Engineer: The target is the bacterial small ribosomal subunit protein uS9.

Target sequence: MSEIKTEKKYIETVGRRKTSVARVRLTPSTKSSFKINDKTIEDYFKIAEQRAIVLAAISEMKLEQKFEVTVVVKGGGVNSQAEAIRHAIARALITFDLTLRKDLKKAGYLKRDPRAKERRKFGLKKARKAPQWSKR

Starting binder: HMSEKQITYQRFNAVAGLLFELRDTLEENGQIDAGDRVTILINDLFNAQEDALDPLEAIDDAEKAAANQ

Analyst: All structures and effects here are computed rather than measured, with each effect judged from a model's assessment of the predicted interface.

Engineer: What does N43->S do in the binder's second helix?

Analyst: It is predicted to be tolerated, and the parent stays. Asparagine lies against target R16 and hydrogen-bonds to target R91. Serine loses that bond but touches target V14 as well as R16, so the bond appears dispensable.

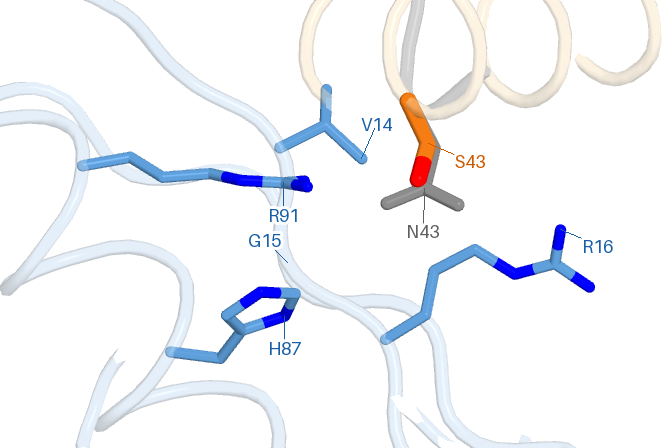
N43->S near target V14, R16 and R91, with the old side chain gray, the new one orange and target residues blue. Here and below, any dashes link polar atoms that lie close in one sampled model; a bond that most other predictions lack is treated as absent in the text.

Engineer: And I40->Q, a turn earlier?

Analyst: Predicted affinity holds level, so isoleucine remains. It only grazes target R16 and V21, and glutamine grazes R16 alone, suggesting little is at stake.

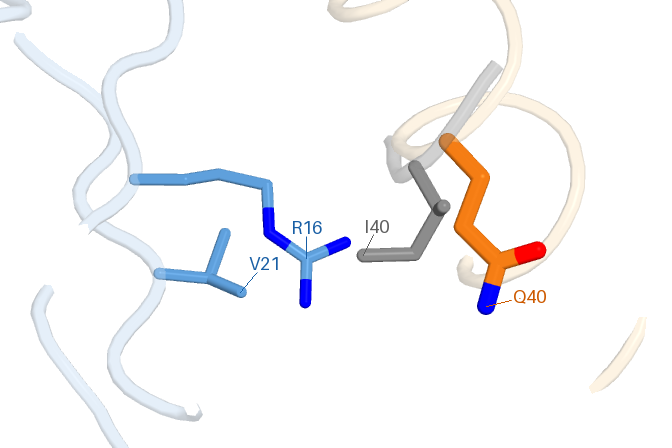
I40->Q beside target R16 and V21.

Engineer: What about E21->L in the first helix?

Analyst: The predicted effect is neutral, and the mutation is left behind. Neither side chain makes a lasting target contact, which may be why removing the charge matters little.

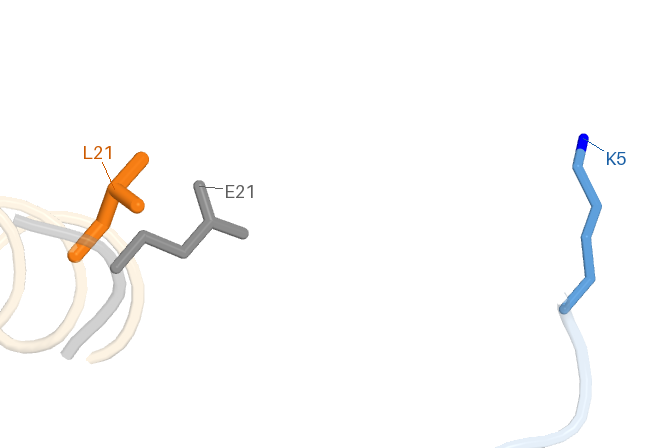
E21->L with target K5.

Engineer: How does I42->A in the second helix fare?

Analyst: It is predicted to strengthen binding, and this variant becomes the parent. Isoleucine presses against target V14, whereas alanine hardly reaches it. Less bulk may let the helix settle more comfortably against the target's strand. Binder Y9 also gains contact with target I94, but it does so in two of the neutral variants too, so that alone cannot explain the gain.

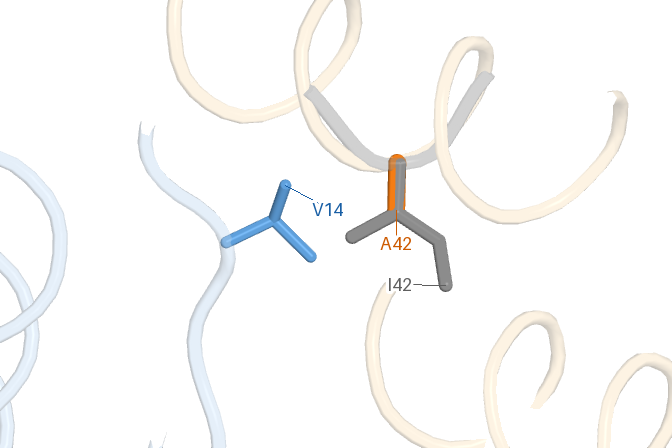
I42->A beside target V14.

Engineer: On that parent, what does D44->E do in the same helix?

Analyst: It is predicted to be tolerated, without displacing the parent. The longer side chain keeps the negative charge and, like aspartate, finds no steady partner on the target.

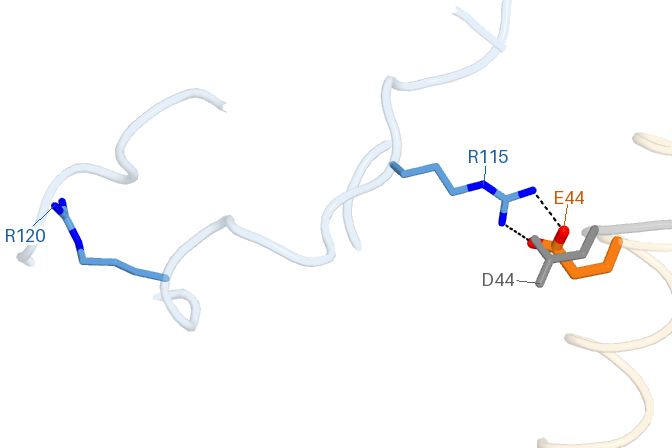
D44->E with target R115 and R120.

Engineer: What happens with F20->M in the first helix?

Analyst: Predicted affinity is about the same, so phenylalanine stays. Its ring covers target E12, T13 and V14 along a strand. Methionine still covers the first two, and a flexible nonpolar chain apparently suffices.

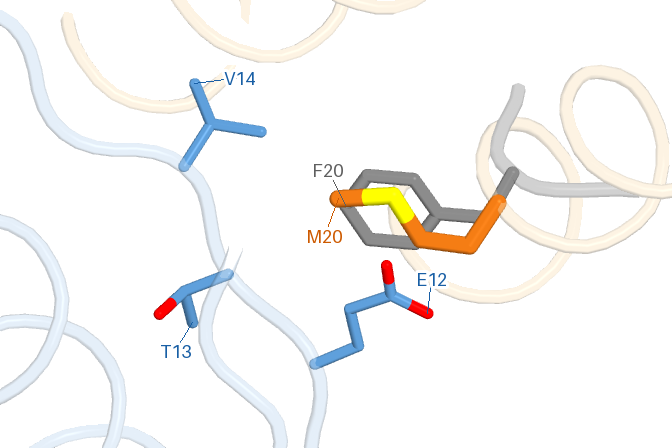
F20->M against target E12, T13 and V14.

Engineer: And Q49->M in the second helix?

Analyst: Predicted binding is essentially unchanged, and the parent stands. Neither the polar amide nor the nonpolar methionine engages the target consistently.

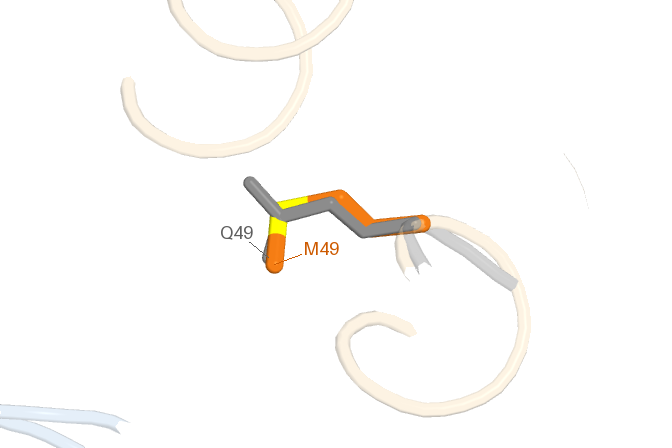
Q49->M, with no target residue close enough to draw.

Engineer: Next door, what does E50->Y do?

Analyst: It is predicted to be tolerated, though it is not adopted. Glutamate forms salt bridges with target R91 and R112. Tyrosine gives these up, keeps the backbone hydrogen bond to target R101, and rests against target K105 and L110. The new packing plausibly offsets the lost charge pairs.

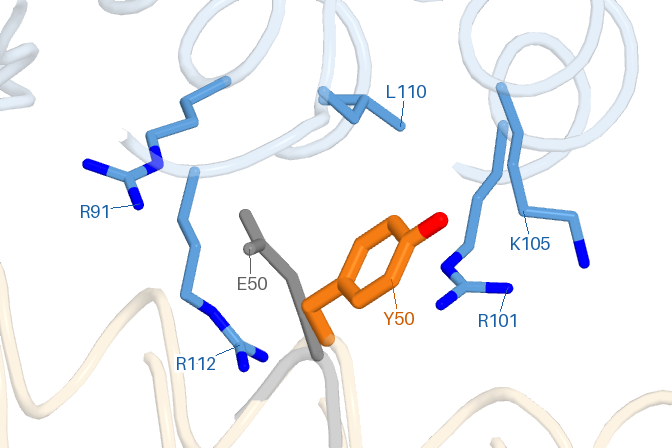
E50->Y among target R91, R101, K105, L110 and R112.

Engineer: How about T39->F, earlier in that helix?

Analyst: Predicted affinity falls, so threonine is retained. It sits against target V14 and R23, and phenylalanine reaches target V21 as well. However, binder R23 loses its packing against target R23, binder E27 loses its salt bridge to that arginine, and binder I40 leaves target V21. The ring seems to crowd its neighbors out of useful positions.

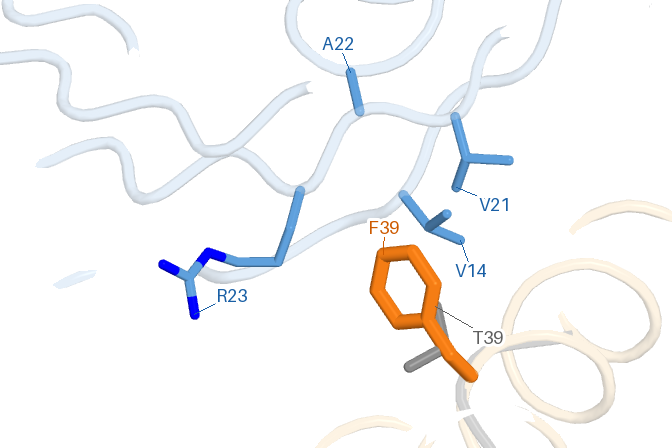
T39->F near target V14, V21 and R23, with the old binder overlaid on the new pose.

Engineer: Back in the first helix, what about F20->Y?

Analyst: This mutation is predicted to weaken binding and is dropped. Tyrosine touches target E12 and hydrogen-bonds to its backbone, but loses phenylalanine's contacts with target T13 and V14. Methionine also loses V14 without penalty, so the likelier cost is leaving T13 or accommodating a polar hydroxyl.

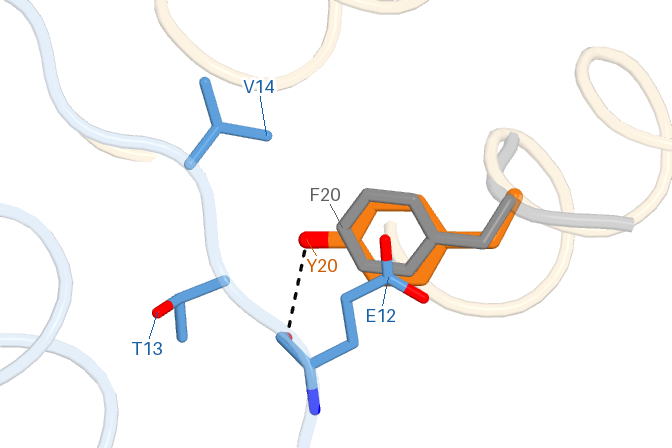
F20->Y against target E12, T13 and V14.

Engineer: What does R23->K do, a turn further along the binder?

Analyst: The predicted effect is neutral, and arginine stays. Binder R23 forms a salt bridge with target E12 while lying against target R23 and near target R25, both positive. Lysine keeps the contact with target R23 but loses both the bridge and the proximity to R25, so attraction and repulsion may shrink together.

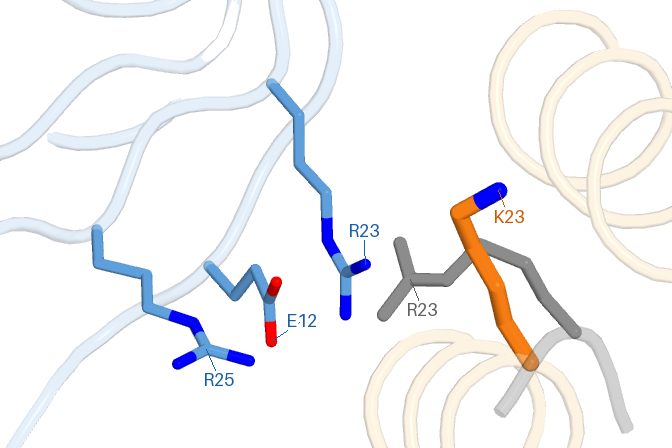
Binder R23->K near target E12, R23 and R25.

Engineer: And R23->D at the same position?

Analyst: That is predicted to be damaging, so the parent is kept. Aspartate pairs with target R23, as does binder D24, but binder E27 loses its own bridge there. Position 23 also gives up the bridge to target E12 and the packing against target R23. Since lysine retains that packing, a long side chain may matter more than the new charge pairs, and another acid may compete with binder E27.

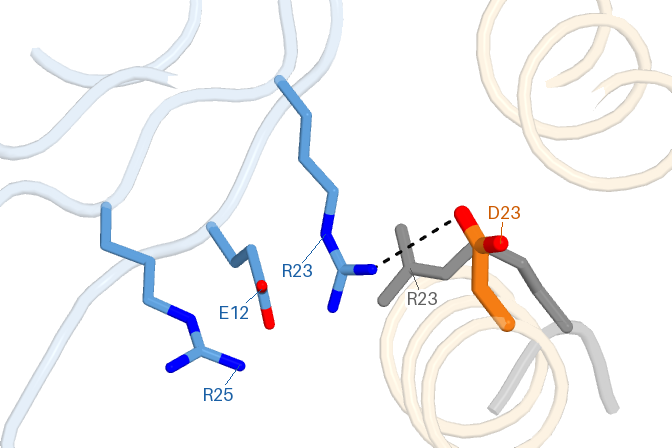
Binder R23->D near target E12, R23 and R25.

Engineer: How does D54->W in the second helix fare?

Analyst: The predicted effect is negative, and aspartate remains. It bridges to R101 and K105 on a target helix, while tryptophan only brushes them. Binder E50 also shifts a salt bridge from target R91 to R101. A bulky neutral ring appears to be a poor substitute for an acid at this basic patch.

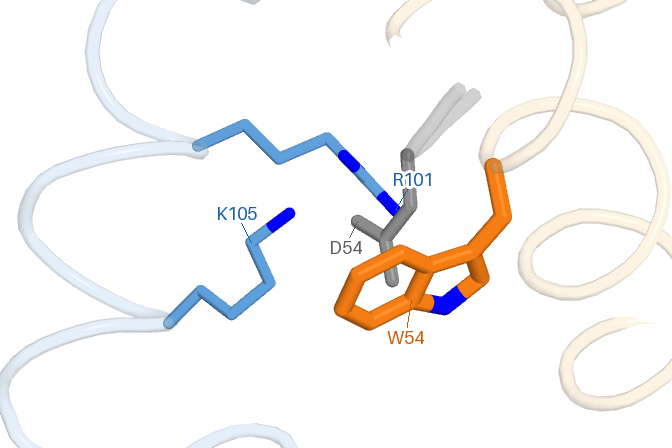
D54->W beside target R101 and K105.

Engineer: Staying in that helix, what about N43->A?

Analyst: Predicted affinity hardly moves, leaving the parent in place. Alanine preserves the contacts with target V14 and R16 without the hydrogen bond to target R91. As with serine, a small side chain seems enough.

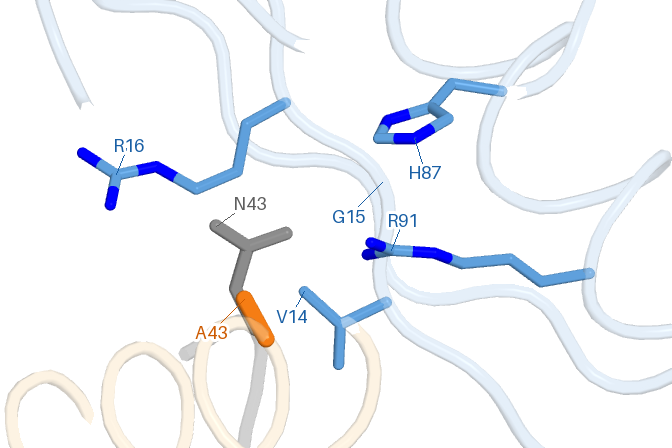
N43->A near target V14, R16 and R91.

Engineer: And Q49->A, further along?

Analyst: It is predicted to be tolerated but is not carried forward. Like glutamine, alanine has no stable target contact. Elsewhere, binder Y9 loses its hydrogen bonds to the backbone of target I94 and T95, while binder N13 gains one to T95, possibly compensating.

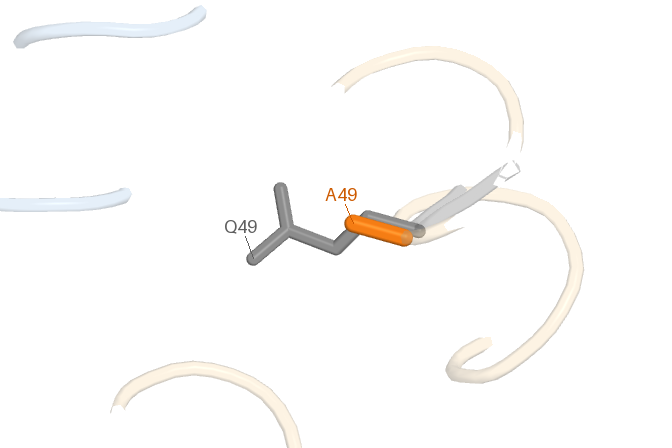
Q49->A, with no target residue near enough to show.

Engineer: What does F46->I do in the middle of the second helix?

Analyst: Predicted affinity falls sharply, and the mutation is rejected. Phenylalanine lies against T13 on a target strand and R91 on a target helix. With isoleucine, the binder cannot be placed reliably, so there are no new contacts to interpret. The flat ring probably spans those two elements in a way that a shorter, branched side chain cannot.

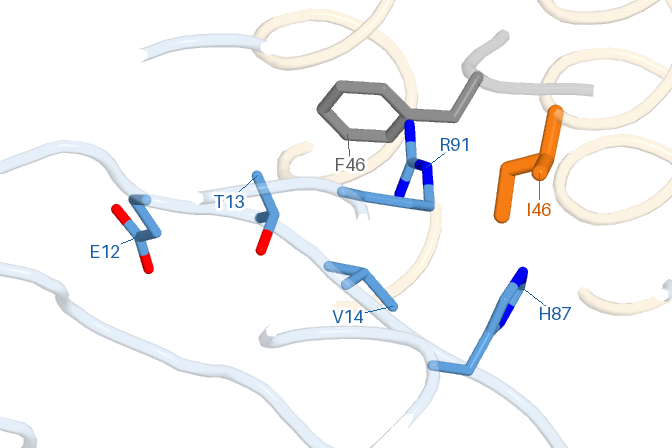
F46->I with target T13, R91 and nearby residues.

Engineer: What about K5->F, near the start of the first helix?

Analyst: It is predicted to be advantageous and joins I42->A in the parent. Lysine only skims target L98, whereas phenylalanine packs against it. Matching leucine with a nonpolar ring likely explains the gain, even though binder Y9 loses its packing against target I94 and its bond to the backbone of target T95.

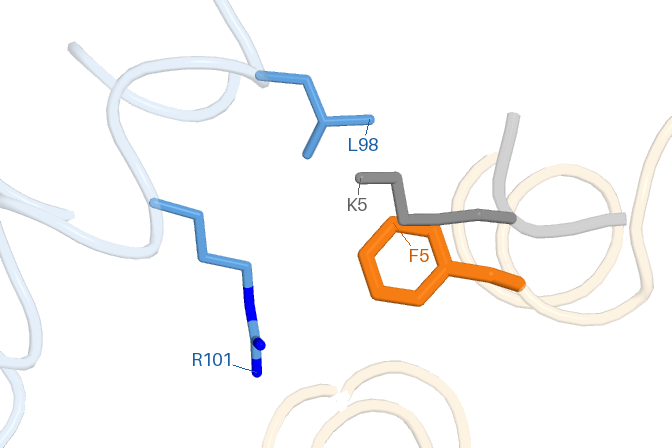
K5->F beside target L98 and R101.

Engineer: On that parent, how does Y9->H fare, one turn along?

Analyst: Predicted affinity rises, making this variant the parent. Histidine keeps tyrosine's hydrogen bond to the backbone of target I94 and its contact with target L98, and adds packing against I94. Binder F5 and E57 also now lean on target R101. The smaller ring may allow a closer fit along the target's helical surface.

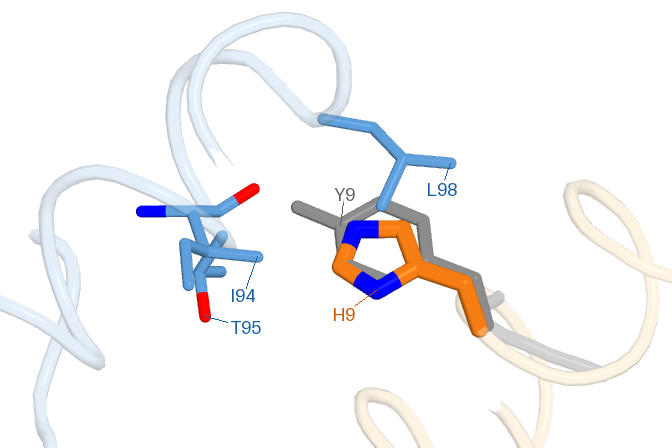
Y9->H near target I94, T95 and L98, with the old binder overlaid on the new pose.

Engineer: And D33->E, early in the second helix?

Analyst: The predicted effect is negligible, so aspartate stays. Neither acid holds a contact with the target.

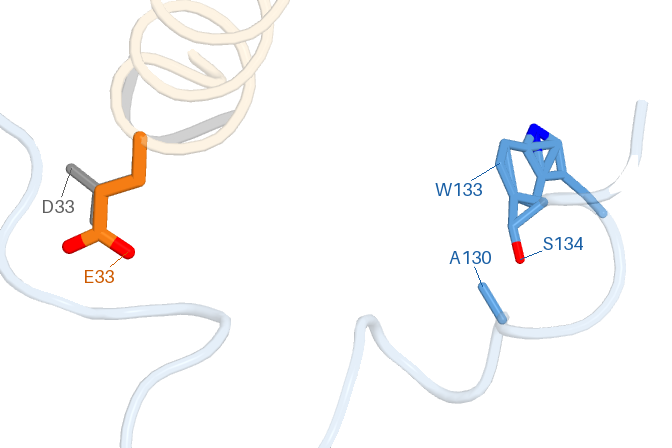
D33->E with target A130, W133 and S134.

Engineer: Which variant is best overall?

Analyst: K5->F/Y9->H/I42->A is predicted to bind far more strongly than the start, and its interface is modelled with confidence.

Final binder: HMSEFQITHQRFNAVAGLLFELRDTLEENGQIDAGDRVTILANDLFNAQEDALDPLEAIDDAEKAAANQ

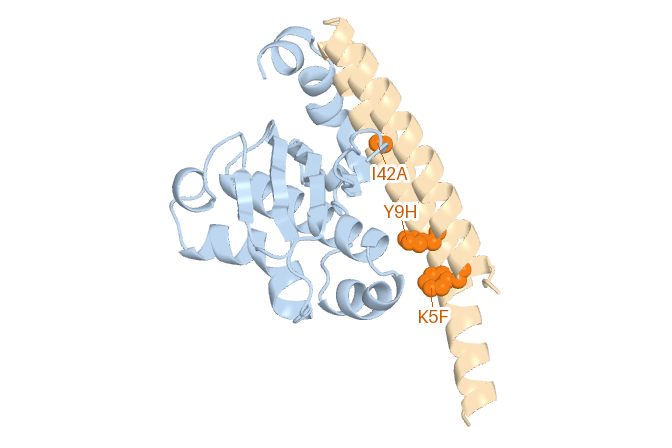
The final complex, with the target pale blue, the binder pale orange and the side chains of K5->F/Y9->H/I42->A as orange spheres.

Engineer: What does this target want from a binder?

Analyst: The predictions favor well-fitted packing flanked by acids. Binder F46, against target T13 and R91, appears central. Around target I94 and L98, they favor phenylalanine at binder position 5 and a compact, hydrogen-bonding histidine at 9. Along the target's strands, they favor nonpolar phenylalanine or methionine at binder position 20, long arginine or lysine at 23, modest threonine at 39 and small alanine at 42. Binder D54 suits target R101 and K105, while position 50 accepts glutamate or tyrosine. Binder D24, E27, D36, D51, E57 and D61 also form modelled salt bridges, though no variant tests them directly.

On the binder, the predictions argue against isoleucine at 46 above all, and against bulky rings at 39 or 54, tyrosine at 20 and aspartate at 23. The mutations tried at 21, 33, 40, 43, 44 and 49 make little predicted difference.